Tuning a minibinder against an MBL fold metallo-hydrolase

The target was an MBL fold metallo-hydrolase from Lentisphaerota: MKIATVPTGLLETNCYLVRPDDSRTLYVIDPGADARDIADRAAEFDYDRVAVLLTHAHVDHISGLGELCRLLRPAYVYLRGPDQAFYASPENSLPPYLPAAKDLPAVTGSTEDSDFKVIPLPGHTPGGSGFLFRGDPPALFVGDTIFAGSVGRTDLPGGDTATLLDSIRTQLLTLPDEVELYPGHGPATTVGRERKNNPYIRNSNYDQW

The starting binder had 70 residues: SEKVTEQQAEALIKVLKKYKQKRMVKLFEKLLKEGDHEGLEKLIEVAMKFQPPKVYLELKREVKRVEEEN

The site consisted mostly of loops. Binder helix 2 lay against target residues P7 to E12, helix 3 covered the target's hydrophobic L94 to L98 stretch, and the following loop and helix 4 faced target F147 to R153.

All structures and binding effects here were computed, not measured in a laboratory. A script made each candidate from the best design so far, called the parent.

The first candidate, K to L at position 49 and L to Y at position 57, was predicted to weaken binding. In helix 3, L49 still touched target L94 and L156 but lost a backbone hydrogen bond to target R153. In helix 4, Y57 lost leucine's contact with target W209. Either loss could have mattered.

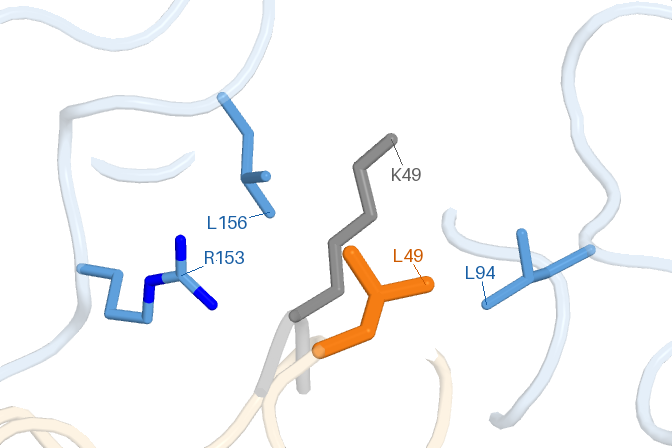
K to L at position 49 near target L94, R153 and L156, with the old side chain gray, the new orange and target residues blue. Throughout, dashed lines are the polar contacts of just the one model drawn; the discussion ignores those that don't recur across predictions.

Changing L to F at position 27 and L to Y at position 43 was predicted to weaken binding greatly. Both leucines had rested against target Y97. Larger rings may have crowded that spot, but the complex was too uncertain to show how.

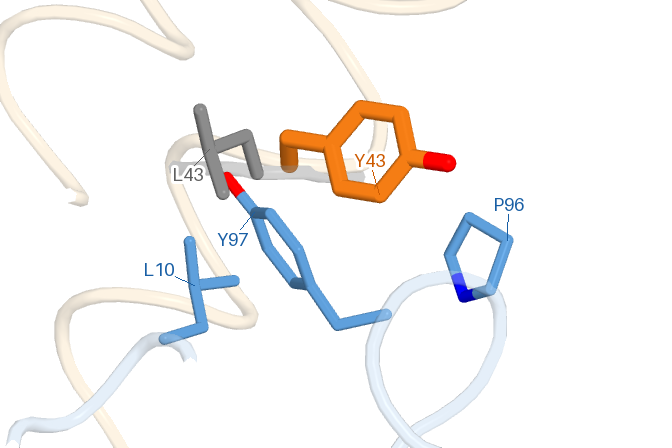
L to Y at position 43, beside target L10, P96 and Y97.

R to Q at position 23 with K to F at position 42 was also predicted to weaken binding sharply. Binder R23 had hydrogen-bonded to the backbone of target P7 and G9 and formed a salt bridge with target D34, while K42 lay against target P96 and Y97. Glutamine lacks arginine's charge and reach, a plausible cause, though no reliable placement emerged.

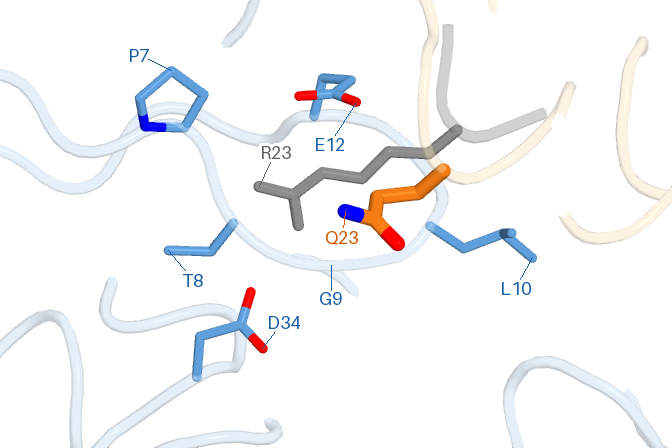
R to Q at position 23, near target P7, G9, E12 and D34.

K to T at position 22 and K to R at position 54 were together predicted to strengthen binding, and this candidate became the parent. T22 kept the backbone hydrogen bond to target E12, which needs no particular side chain. R54, in helix 4, only grazed target A148 to S150 and Y200, so the contacts left the gain unexplained.

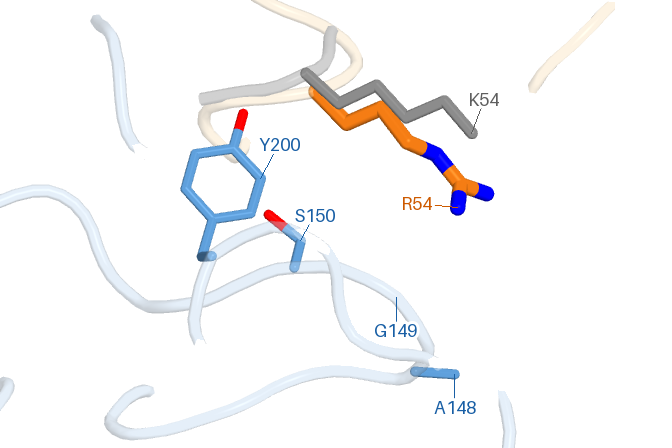
K to R at position 54, near target A148, G149, S150 and Y200.

V to L at position 46 with R to I at position 54 left predicted binding about the same. The longer L46 additionally reached target L10 and L11, and I54 met target S150 through packing and a backbone hydrogen bond. The extra contacts brought no clear benefit, and the parent stayed.

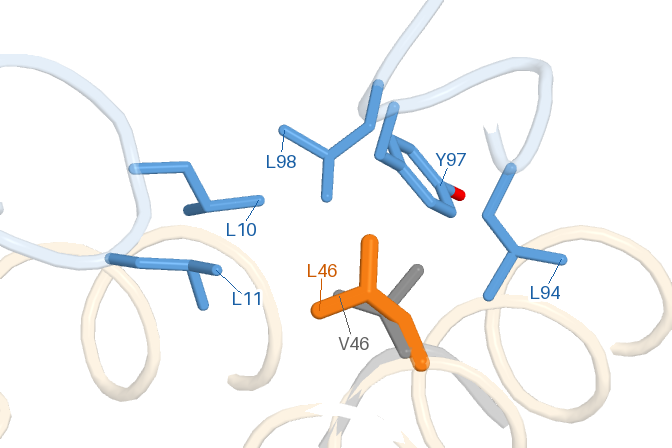
V to L at position 46, among target L10, L11, L94, Y97 and L98.

Pairing R to F at position 23 with F to V at position 50 was predicted to weaken binding severely. The binder could not be placed reliably. Phenylalanine cannot replace arginine's salt bridge to target D34, and valine offers less surface than the loop residue F50 had presented to target L11, L94 and L98. Either could have been responsible.

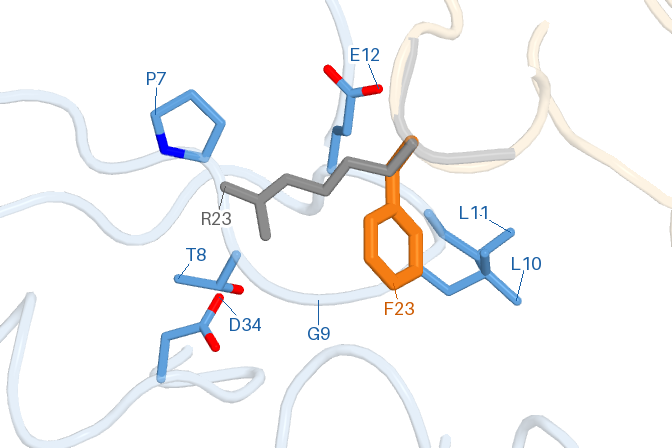
R to F at position 23, overlaid on the parent's pose near target P7 to E12 and D34.

E to D at position 45 with K to H at position 49 was predicted to weaken binding. The shorter D45 scarcely reached target L94. H49 kept lysine's contacts and added target L156, but binder Q51 lost a backbone hydrogen bond to target R153. The losses may have outweighed the addition.

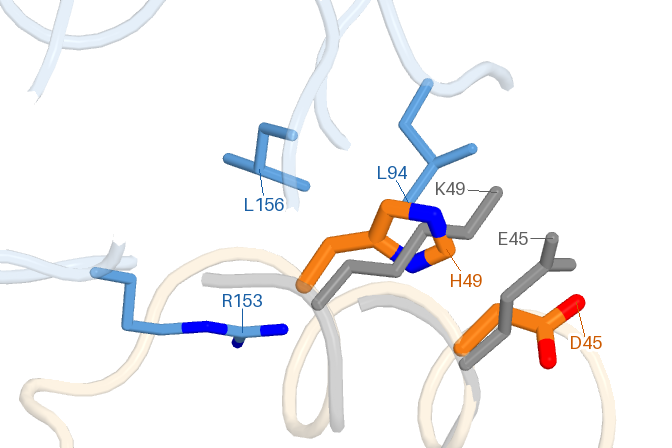
E to D at position 45 and K to H at position 49, near target L94, R153 and L156.

T to H at position 22 and P to K at position 53 were predicted to strengthen binding, and both were carried forward. H22 retained the bond to target E12. K53 made backbone hydrogen bonds with target S150 and V151, and binder R54 gained one to S150 while settling against target Y200. Proline has no backbone NH, so replacing it may have helped this end of helix 4 pair with the target loop.

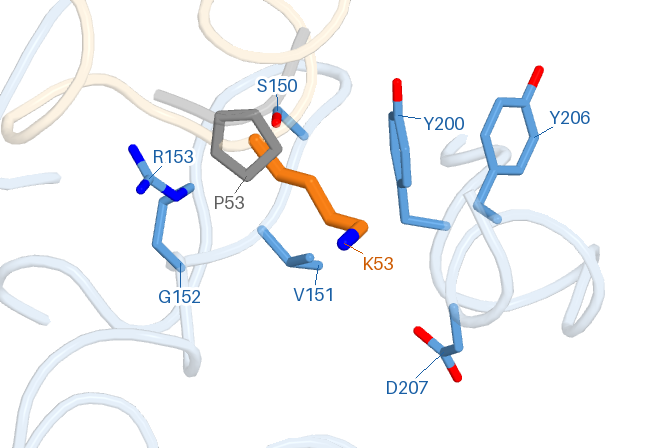
P to K at position 53, near target S150, V151, Y200 and Y206.

H to I at position 22 with L to D at position 27 was predicted to weaken binding greatly. I22 preserved the backbone bond, but D27 lost target Y97 and only brushed target L10. Putting a charge into this hydrophobic patch seemed the likelier problem.

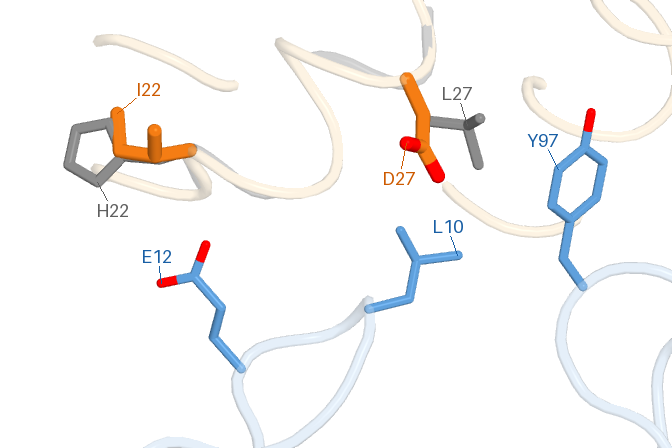
H to I at position 22 and L to D at position 27, near target L10, E12 and Y97.

Combining L to M at position 31 with Y to R at position 56 was predicted to weaken binding sharply. M31, in helix 2, reached target Y97, but binder K42 lost its contacts there. In helix 4, tyrosine had lain against target R153, whereas arginine brought a like charge close, suggesting repulsion.

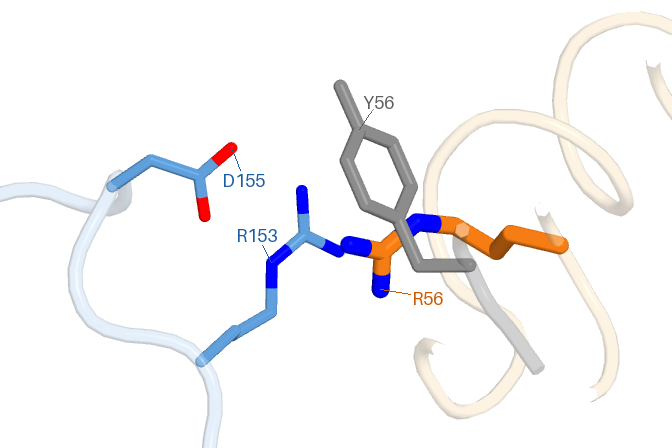
Y to R at position 56, beside target R153 and D155.

The candidate with L to Q at position 27 and V to F at position 46 was predicted to weaken binding. F46 added target L10 and L11, but polar Q27 hardly touched target L10 or Y97. Binder G39 and K42 also lost their hold on Y97, so the bulky ring apparently did not compensate.

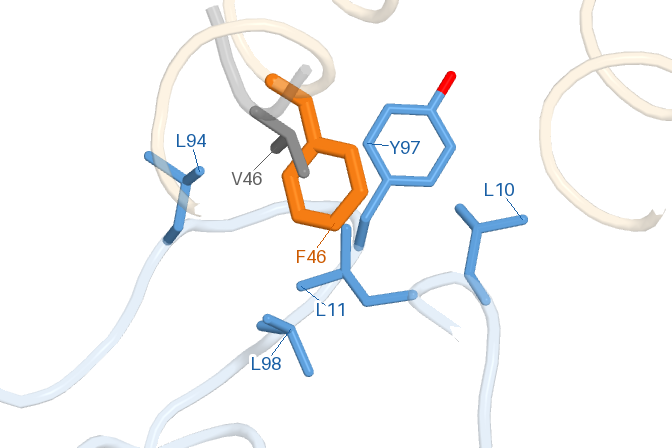
V to F at position 46, among target L10, L11, L94, Y97 and L98.

Q to T at position 51 and P to D at position 52 were predicted to strengthen binding, giving a new parent. In the binder loop, Q51 had only skimmed the surface. T51 touched target H124, hydrogen-bonded to target D144 and paired backbones with target R153. D52 kept proline's contact with target F147 and added a hydrogen bond to target S150. This polar network probably outweighed the packing that helix 3 lost at target L94 and L98.

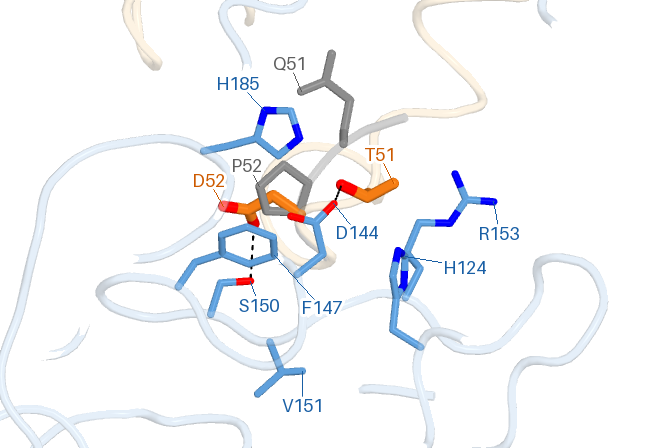
Q to T at position 51 and P to D at position 52, near target H124, D144, F147, S150 and R153.

With K to R at position 42 and F to Y at position 50, predicted binding was essentially unchanged. R42 lay against target P96 and Y97 as lysine had. Y50 kept a backbone bond to target R153 and added contact with target H185, without evident gain.

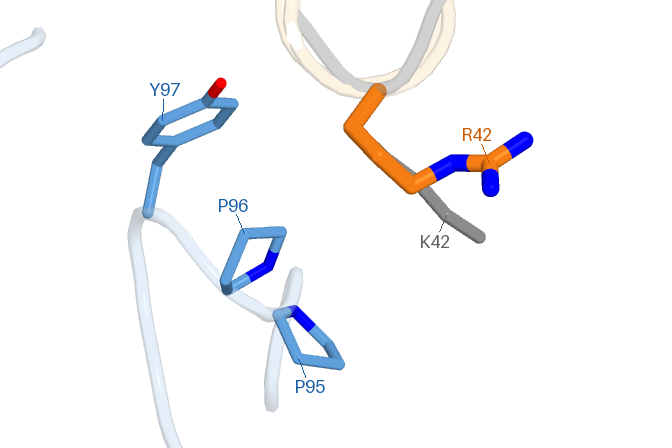
K to R at position 42, beside target P95, P96 and Y97.

K to Q at position 42 with R to W at position 54 also made little difference to predicted binding. Q42 kept the same neighbors, suggesting that charge was dispensable there. W54 gave up arginine's hydrogen bond to target A148 but reached target P199 and kept the backbone bond to target S150.

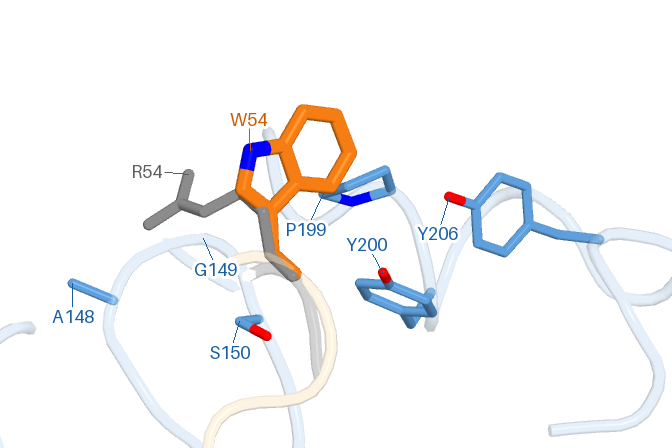
R to W at position 54, near target A148, S150, P199 and Y200.

T to S at position 51 and R to K at position 54 left predicted binding level with the parent's. Serine, which shares threonine's hydroxyl, hydrogen-bonded to target D144 and H124. K54 lost the bond to target A148 but still met target S150 and Y200.

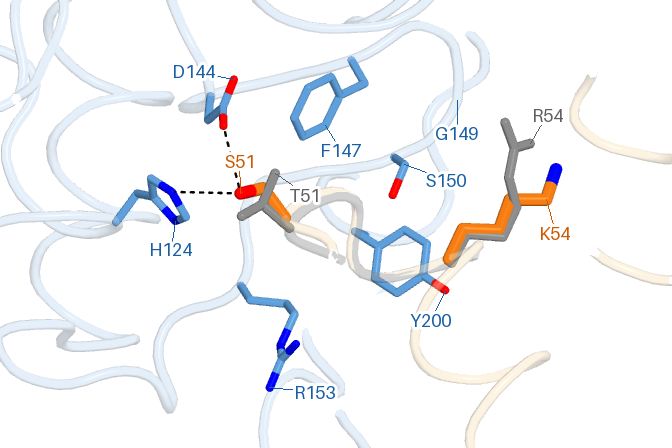
T to S at position 51 and R to K at position 54, near target H124, D144, S150 and Y200.

R to L at position 54 with Y to L at position 56 was predicted to weaken binding. L54 lost the bond to target A148, but so had the tolerated tryptophan and lysine, which pointed toward position 56. L56 still touched target R153, though without a ring to complement its positive charge, and binder K60 now brought a like charge near it.

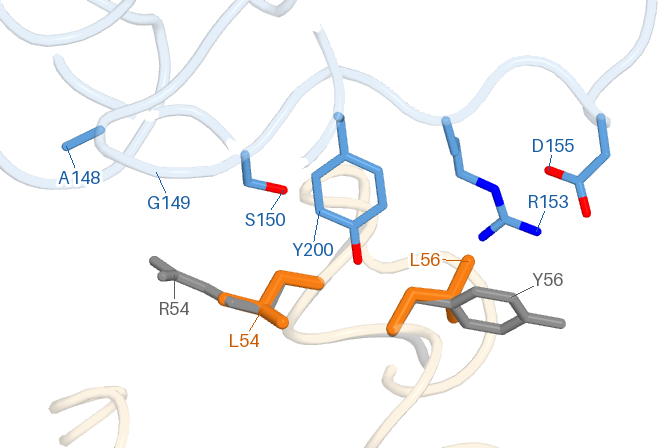
R to L at position 54 and Y to L at position 56, near target S150, R153 and Y200.

After L to F at position 43 and L to Y at position 57, predicted binding held steady. F43 kept target Y97 and added target L10, while binder K42 lost contact with Y97. Binder Y57 remained peripheral. An aromatic ring could evidently fit at position 43 in this parent.

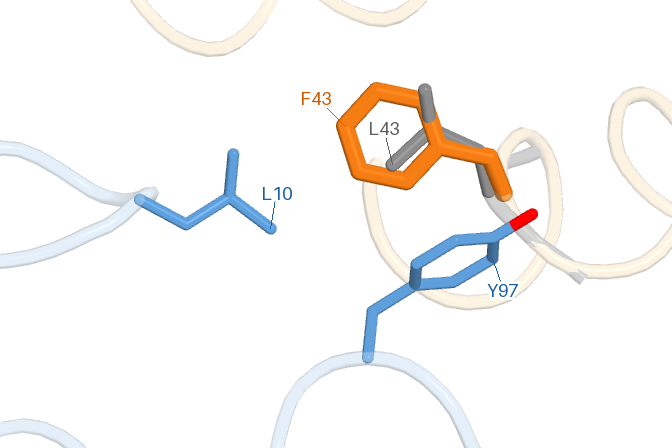
L to F at position 43, beside target L10 and Y97.

K to V at position 53 with R to K at position 54 had no clear effect on predicted binding. V53 reproduced lysine's backbone bonds and its packing against target V151, R153, Y200 and W209, suggesting that the backbone mattered more than the charge. K54 again kept target S150 and Y200.

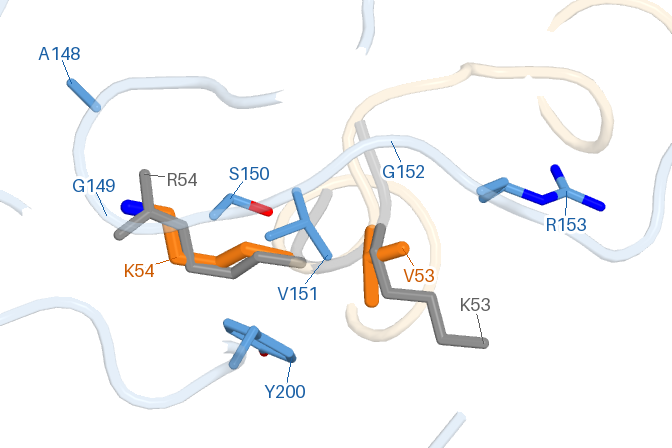
K to V at position 53 and R to K at position 54, near target S150, V151, R153 and Y200.

The best design carried H22, T51, D52, K53 and R54. Its interface was modelled confidently, and together these changes were predicted to strengthen binding greatly over the start.

Its sequence was: SEKVTEQQAEALIKVLKKYKQHRMVKLFEKLLKEGDHEGLEKLIEVAMKFTDKRVYLELKREVKRVEEEN

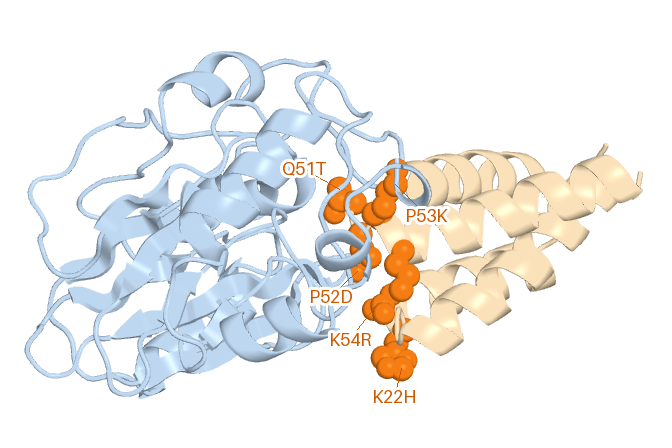
The final complex, with the target pale blue, the binder pale orange and side chains that differ from the start as orange spheres.

For this target, the predictions favored arginine at binder position 23, facing target D34, and a hydrophobic cluster around target L10 and Y97: leucine at binder position 27, leucine or phenylalanine at 43, and valine or leucine at 46. Along target D144 to R153, they favored a small hydroxyl side chain at binder position 51, aspartate at 52, a backbone free to hydrogen-bond at 53, and tyrosine at 56. Binder positions 22, 42 and 54 accepted several side chains.

The predictions argued against replacing binder R23, putting polar or aromatic residues at 27, keeping proline at 53, or bringing positive charge from position 56 toward target R153. Because changes came in pairs, these single-position preferences remained inferences.